Refining a nanobody against an archaeal PqqD family protein

The surface this nanobody covered in the models was a patch of β-strands and their connecting loops, with a helix along one edge. It belongs to a PqqD family protein from a Candidatus Helarchaeota archaeon, and the sequence used may be just one domain of it. Every structure and binding outcome here was computed, and none was measured.

Target sequence: MAKLKLSEDVEIEEKEEYISRELGAVLVNYQTTKFYETNDTGTFIIKLIQGSKTTDEIVEAICAEYEVDEATAQEDFDEFIGKLQQYELIEG

Starting nanobody: QVQLQESGGGLVQAGGSLRLSCAASGRTSSINAMGWFRKAPGKEREFVAAILLIIDRIYYADSVKGRFAFSRDNAKNTVYLQMNSLKPEDTAVYYCVALTGGDAALRDENDYDYWGQGTQVTVSS

In silico complex, binder last:
Amino acid sequence: MAKLKLSEDVEIEEKEEYISRELGAVLVNYQTTKFYETNDTGTFIIKLIQGSKTTDEIVEAICAEYEVDEATAQEDFDEFIGKLQQYELIEG
Amino acid sequence: QVQLQESGGGLVQAGGSLRLSCAASGRTSSINAMGWFRKAPGKEREFVAAILLIIDRIYYADSVKGRFAFSRDNAKNTVYLQMNSLKPEDTAVYYCVALTGGDAALRDENDYDYWGQGTQVTVSS
């Protein structure tokens, strides 16, 4: 069972309502300044990663929360994680 | 699209100060970050400082931290770089930069969509 974690020096900053009209967050590495803006779905996933959920548990949670099938959830999850890995925002 | 206009460069003695300005115009609501890079003769372009506007967070290169102060005036779509305790090695053309992407590295010059024409800063010893 694989577990993911945010890279060292990475913080998640949720957008403030009066600053932004869109819900979501920004992951940013304090040292490298690499950042990734994400929506509420991405924020949901990151909070599960911070809660030490396995990849399987996260995919199950996506299916339940957004009422999508497992294949769709897995594909979207993999794409999201791949982008975070590209920006060195996540390990594992 | 977006246009950036720098001002405030010049000649100053070591230990002195200068304040750079960069005014943005055009489709400024799409800007997610603004900042400064510099290019000295014979050197690669170098990150100086930037603000990630969507979370109001400022970042500096280690070489300028504590000496340079970044600020902004949201009403005028203008950012400033207050440069104190200037050294001869700060001599460069300073470029204002902006990006509109949702995923980038603020220190990576290739991630910036818009560049000003540059303003010369010369620090004499």
């Amino acid at each position: 069972m694989a577990k993911l974690k945010l890279s060292e020096d990475v913080e998640i900053e949720e957008k403030e309502e009066y600053i932004s009209r869109e819900l979501g967050a920004v992951l940013v590495n304090y040292q490298t300044t690499k950042f990734y803006e994400t929506n509420d779905t991405g924020t949901f996933i990151i909070k599960l990663i911070q809660g030490s959920k396995t990849t399987d548990e996260i995919v199950e949670a996506i299916c339940a929360e957004y009422e999508v099938d497992e294949a769709t959830a897995q594909e979207d999850f993999d794409e999201f994680i791949g982008k975070l890995q590209q920006y060195e925002l996540i390990e594992g | 699209q977006v246009q950036l206009q720098e001002s405030g460069g010049g000649l100053v003695q070591a230990g002195g100060s200068l304040r750079l300005s960069c005014a943005a115009s055009g489709r400024t609501s799409s800007i997610n970050a603004m900042g400064w890079f510099r290019k000295a003769p014979g050197k690669e372009r170098e990150f100086v400082a930037a603000i990630l506007l969507i979370i109001d967070r400022i970042y500096y290169a280690d070489s300028v931290k504590g000496r340079f102060a970044f600020s902004r005036d949201n009403a005028k779509n203008t950012v400033y770089l207050q440069m104190n305790s200037l050294k001869p090695e700060d001599t460069a053309v300073y470029y204002c930069v902006a990006l509109t992407g949702g995923d980038a590295a603020l220190r990576d010059e290739n991630d910036y969509d818009y560049w000003g024409q540059g303003t010369q800063v010369t620090v004499s010893s």

Residues are numbered sequentially along each chain, not by an antibody scheme. At the start, the binder's CDR3 ran along the target strand from Thr33 to Glu37, making backbone hydrogen bonds, while CDR2 lay over the target's Glu13, Val26, Thr33 and Phe35. Each variant was built from the current lead, the best design up to that point, and compared with it.

1. L52Y replaced a CDR2 leucine that rested against the target's Phe35. With this swap, the binder was predicted to bind worse. The variant had no reliable modelled pose, so its contacts could not be read. Tyrosine's polar hydroxyl may have been hard to accommodate in this greasy spot.

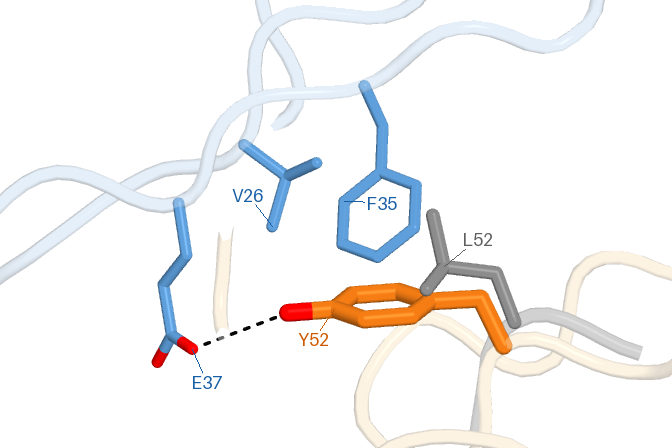
L52Y near the target's Val26, Phe35 and Glu37, with the old side chain gray, the new one orange and target residues blue. Only one of the repeated predictions is pictured each time, with dashes for its possible hydrogen bonds; the text follows the consensus of the predictions, so the two can differ.

2. L52S put a small, polar serine in place of the same leucine on the target's Phe35. The result was likely a poorer binder than the current lead, again with no trustworthy pose. Serine probably offered too little nonpolar surface to cover the ring, and Leu52 stayed.

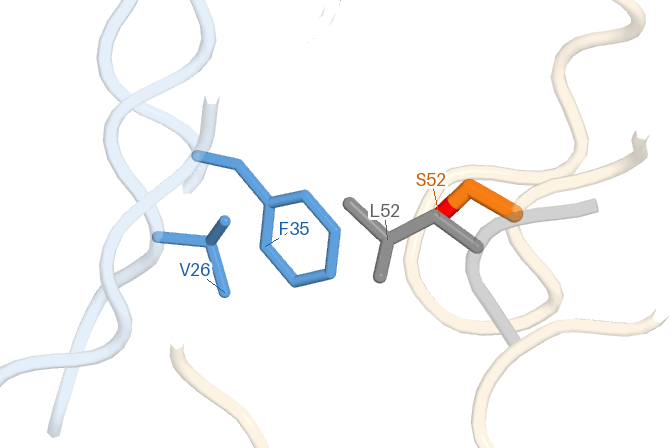
L52S beside the target's Val26 and Phe35.

3. I55F changed a CDR2 isoleucine that touched the target's Glu13 and Val26. The predicted stability of the complex was essentially unchanged. The ring kept both contacts and reached the target's Glu11, Ile12 and Val28, and neighboring binder residues added some packing, but the binder's Arg57 lost its salt bridge to Glu13. Those effects may have cancelled, and the swap was not kept.

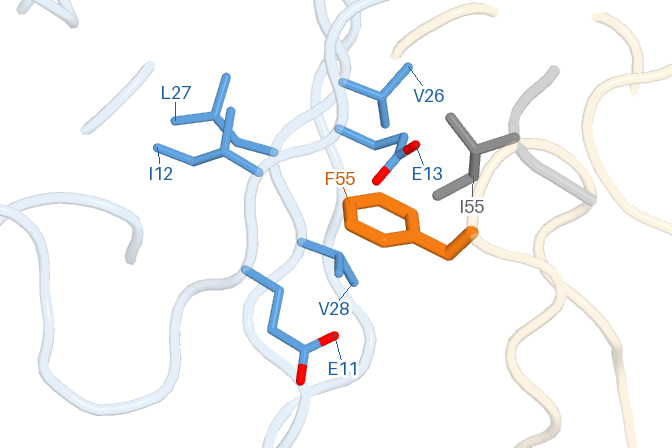
I55F with the target's Glu11, Ile12, Glu13, Val26, Leu27 and Val28.

4. G101D, D103P and A104L came together in CDR3. Gly101 had only grazed the target's Phe35, Asp103 had lain against Tyr36 and hydrogen-bonded to Tyr87, and Ala104 had touched Phe35 and paired with its backbone. This variant was predicted to bind less tightly, and it gave no dependable pose. Proline cannot make aspartate's side-chain hydrogen bond and leucine needs more room than alanine, but no single swap could be blamed.

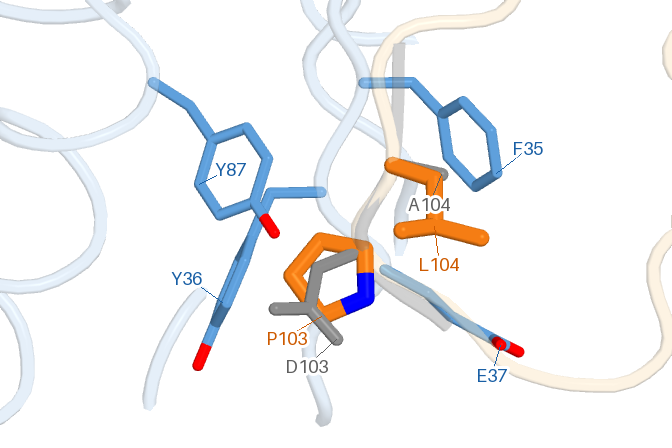
D103P and A104L, laid onto the earlier design's pose, with the target's Phe35, Tyr36, Glu37 and Tyr87.

5. G102R added a side chain to a CDR3 glycine that had a backbone hydrogen bond with the target's Glu37. The edited binder was expected to bind more strongly, and it became the current lead. Arg102 kept the backbone bond, lay along Glu37 and formed a salt bridge with it. Elsewhere, the binder's Ile54 reached the target's Phe35, and its Tyr59 reached Tyr30. Gripping Glu37 by both backbone and side chain apparently outweighed the like charge of the target's nearby Lys15.

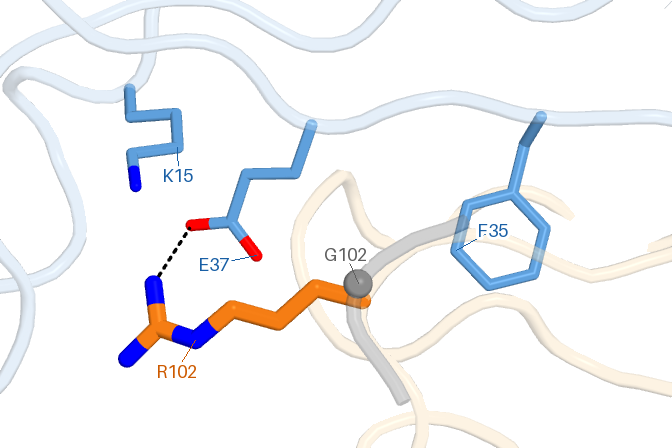
G102R among the target's Lys15, Phe35 and Glu37.

6. A104G removed the methyl group that touched the target's Phe35, at a residue also hydrogen-bonded to the Phe35 backbone. The prediction was a gain in affinity, and the swap was carried forward. Gly104 kept only the backbone bond, and the binder's Ile54 also came off Phe35, so packing did not explain the gain. Glycine may have let the loop settle against the target strand with less crowding or strain.

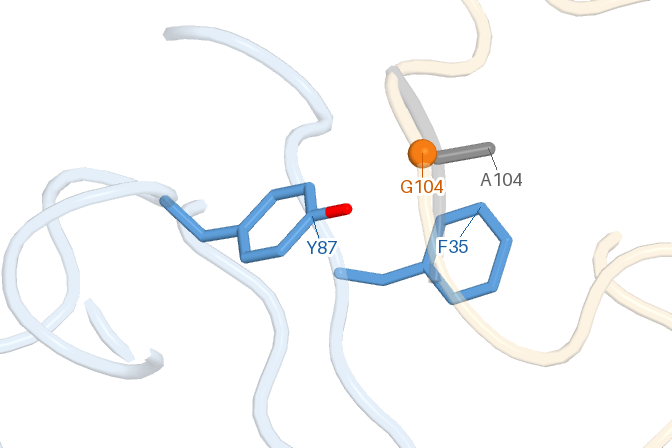
A104G next to the target's Phe35 and Tyr87.

7. L52F exchanged the leucine on the target's Phe35 for an aromatic ring. With this swap, the binder was predicted to bind about equally well, so leucine remained. Phe52 touched the target's Val26 and Val28 as well as Phe35. However, the binder's Ile55 lost Val26, its Tyr59 lost Val28, and its Arg57 lost the Glu13 salt bridge, so the ring seemed to gain contacts at its neighbors' expense. Set beside tyrosine and serine, this suggested that position 52 needed a sizeable, wholly nonpolar side chain.

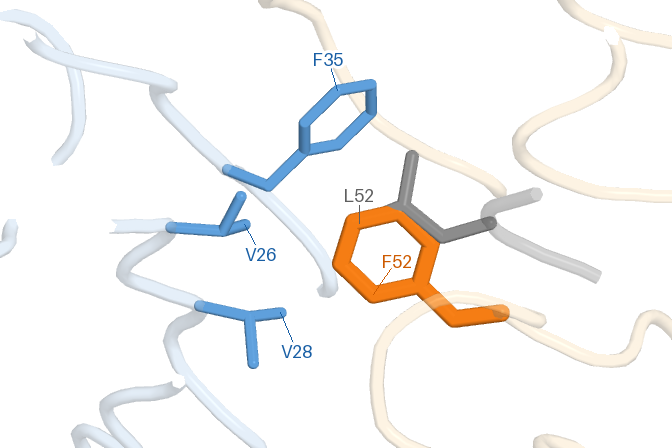
L52F with the target's Val26, Val28 and Phe35.

8. G104E placed an acidic side chain on the glycine paired with the backbone of the target's Phe35. This was likely a weaker binder than the current lead. Glu104 held the backbone bond and touched Phe35, and the binder's Asp103 gained a backbone hydrogen bond to the target's Lys34, while its Tyr59 left Tyr30. As with alanine, a side chain here added contact without helping, perhaps because space was tight. The charge also found no partner.

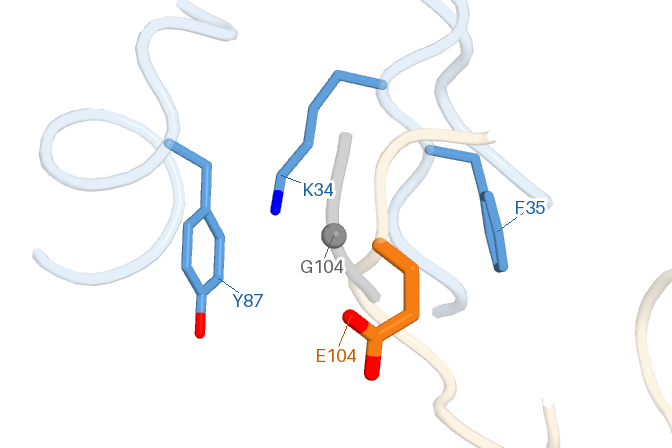
G104E near the target's Lys34, Phe35 and Tyr87.

9. L106Y changed a CDR3 leucine that sat against the target's Thr33 and Phe35 and made two hydrogen bonds to Thr33 through its backbone. The swap was predicted to destabilize the complex. Tyrosine touched the same residues but kept only one of those bonds. The binder's Tyr59 lost the target's Val28 and Thr33, and its Arg107 lost a hydrogen bond to the Gln31 backbone. The larger ring probably pushed its neighbors out of place, and Leu106 stayed.

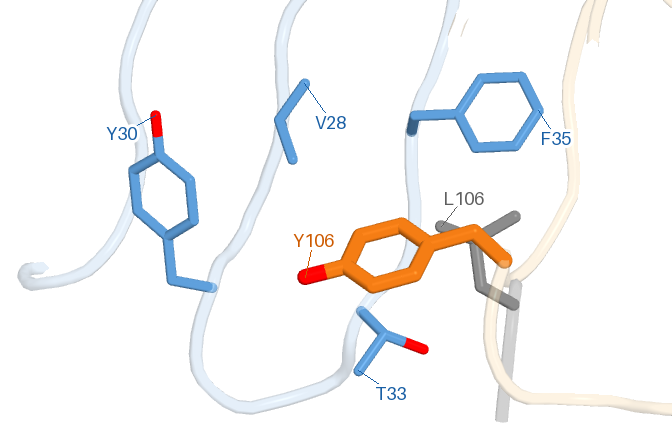
L106Y with the target's Val28, Tyr30, Thr33 and Phe35.

10. Y59R replaced the CDR2 tyrosine that covered the target's Val28, Tyr30 and Thr33. The modelled variant bound less tightly than the current lead. Arginine still reached Tyr30 and Thr33 but not Val28, and the binder's Arg107 again lost its bond to Gln31. A flexible, charged side chain was probably a poorer cover than a flat ring for this uncharged patch.

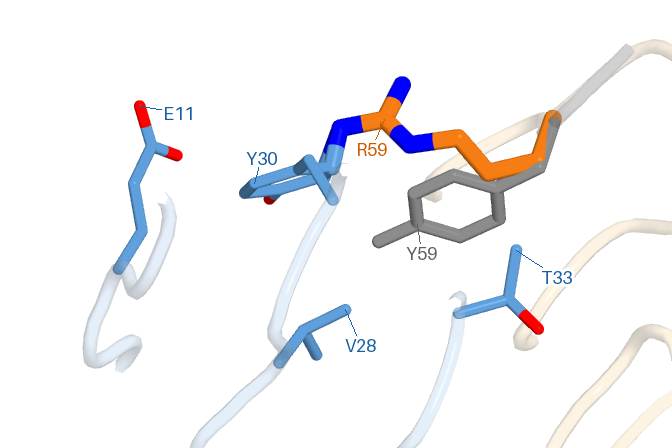
Y59R near the target's Glu11, Val28, Tyr30 and Thr33.

11. I54S swapped a CDR2 isoleucine resting on the target's Val26 for serine. The edited binder was predicted to bind more strongly and took over as the current lead. Ser54 gave up Val26 but hydrogen-bonded to the target's Glu37 and made a backbone-to-backbone bond with Glu16. The binder's Asn32, in CDR1, also gained a hydrogen bond to Glu37. A small polar residue seemed to suit this acidic edge better than a branched, greasy one.

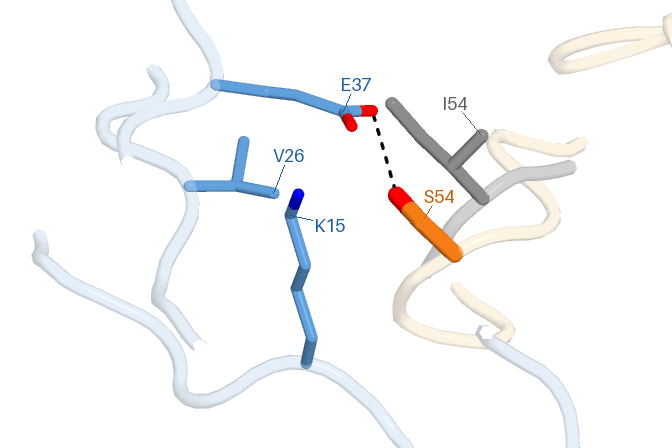
I54S beside the target's Lys15, Val26 and Glu37.

12. Y59F, D103E and A105I were made together. Tyr59 had covered the target's Val28, Tyr30 and Thr33, Asp103 had touched Tyr36 and hydrogen-bonded to Tyr87, and Ala105 had touched Lys34. The computed outcome was a gain in affinity, and all three were carried forward. Each new residue kept its predecessor's contacts, and the longer Glu103 added a salt bridge to Lys83 on the target's helix. That bridge was a plausible contributor, as was isoleucine's larger surface against Lys34, but none of the swaps was tested alone.

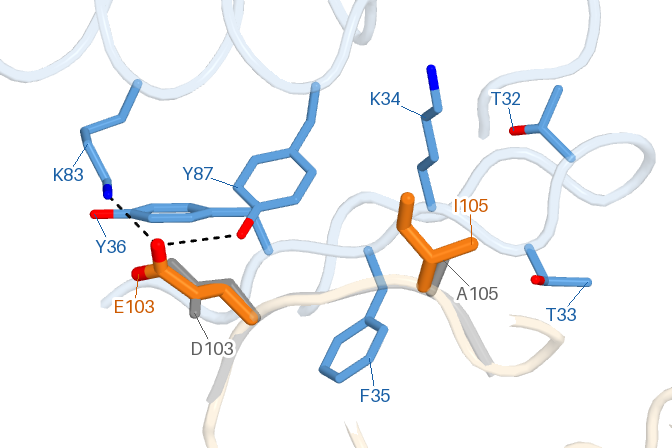
D103E and A105I with the target's Thr32 through Tyr36, Lys83 and Tyr87.

13. G104M put a long, uncharged side chain on the glycine bonded to the backbone of the target's Phe35. With this swap, the binder was predicted to bind far worse. Met104 kept the bond and touched Phe35, but the binder's Leu99 lost its contact with that ring, and its Glu103 traded a side-chain hydrogen bond to Tyr87 for one through its backbone. Alanine, glutamate and methionine had each fared worse than glycine, which pointed to lack of room more than to charge.

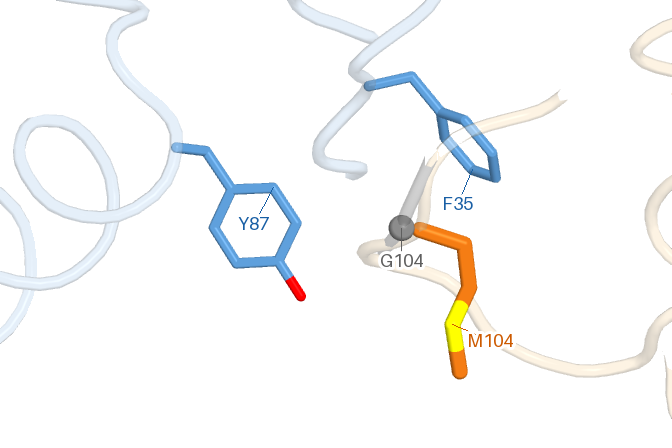
G104M next to the target's Phe35 and Tyr87.

14. N32K, I55K and R57H altered CDR1 and CDR2 at once. Asn32 had hydrogen-bonded to the target's Glu37, Ile55 had touched Glu13 and Val26, and Arg57 had formed a salt bridge with Glu13. The variant was likely a poorer binder than the current lead. Lys32 made a salt bridge to Glu37 but sat near the target's Lys15. Lys55 bonded to Glu13 through its backbone and left Val26, while His57 hydrogen-bonded to Glu13 and Tyr30. The binder's Ser54 switched to Glu13, abandoning Glu16 and Glu37. The new contacts may not have repaid those lost, though the swaps could not be separated.

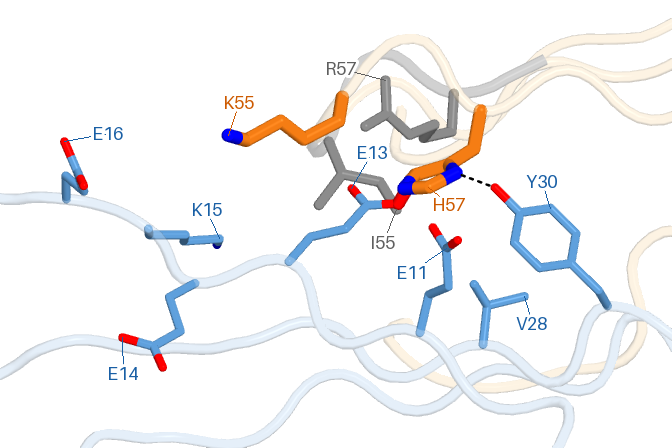
I55K and R57H with the target's Glu11, Glu13 through Glu16, Val28 and Tyr30.

15. R57K, G101N and I105P changed the arginine bridging to the target's Glu13, the glycine grazing Phe35 and the isoleucine against Lys34. Together they were predicted to destabilize the complex. Lys57 only brushed Glu13 and Tyr30, Asn101 stayed marginal, and Pro105 still touched Lys34. The missing salt bridge may have contributed, although I55F and L52F had lost it with no net cost. Proline could also have strained the stretch that paired with the target strand.

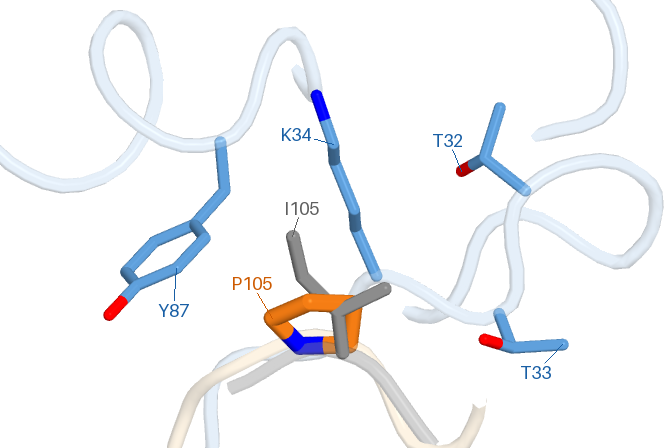
I105P near the target's Thr32, Thr33, Lys34 and Tyr87.

16. L53N replaced a CDR2 leucine that had no consistent contact with the target. The modelled variant bound about as tightly as the current lead. Asparagine made no lasting contact either, which probably explained the indifference, and the swap was not kept.

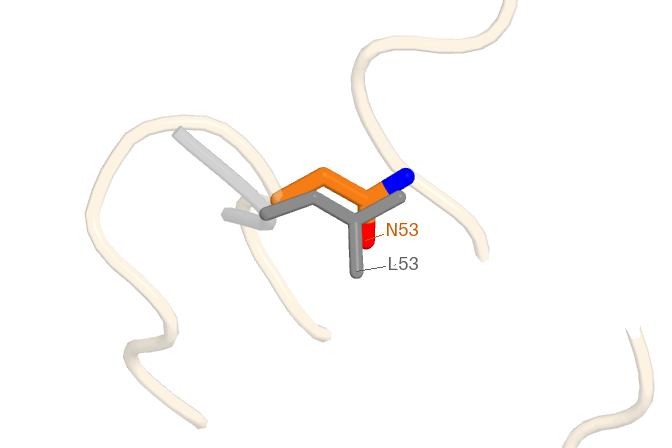
L53N, with no target residue close enough to be drawn.

The best design overall was variant 12, carrying I54S, Y59F, G102R, D103E, A104G and A105I. It was predicted to bind far better than the starting nanobody, with a confidently modelled interface.

Final sequence: QVQLQESGGGLVQAGGSLRLSCAASGRTSSINAMGWFRKAPGKEREFVAAILLSIDRIFYADSVKGRFAFSRDNAKNTVYLQMNSLKPEDTAVYYCVALTGREGILRDENDYDYWGQGTQVTVSS

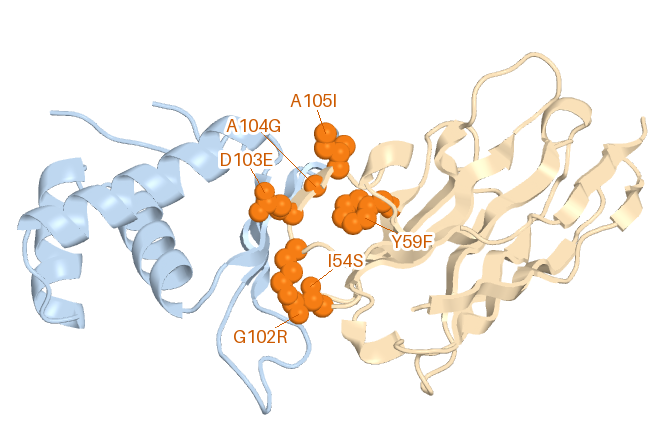
The final complex, with the target pale blue, the binder pale orange and side chains that differ from the start as orange spheres.

For this target, the predictions favor a CDR3 whose backbone pairs with the target's Glu37, Phe35 and Thr33 through binder positions 102, 104 and 106. They favor arginine at 102 to engage Glu37, glycine at 104, and leucine over tyrosine at 106. Glutamate at 103, reaching the target's Lys83 and Tyr87, and isoleucine at 105, against Lys34, belonged to the best design but were supported only as part of a combination.

In CDR2, the predictions favor nonpolar cover for the target's Phe35, Val26 and Val28: leucine or phenylalanine at binder position 52, isoleucine or phenylalanine at 55, and an aromatic ring at 59. Polar residues fit the acidic rim, with the binder's Ser54 and Asn32 on Glu37 and its Arg57 on Glu13. The things to avoid are a hydroxyl-bearing residue at 52, arginine at 59, a bulky ring that displaces its neighbors at 106 and, above all, a side chain at 104.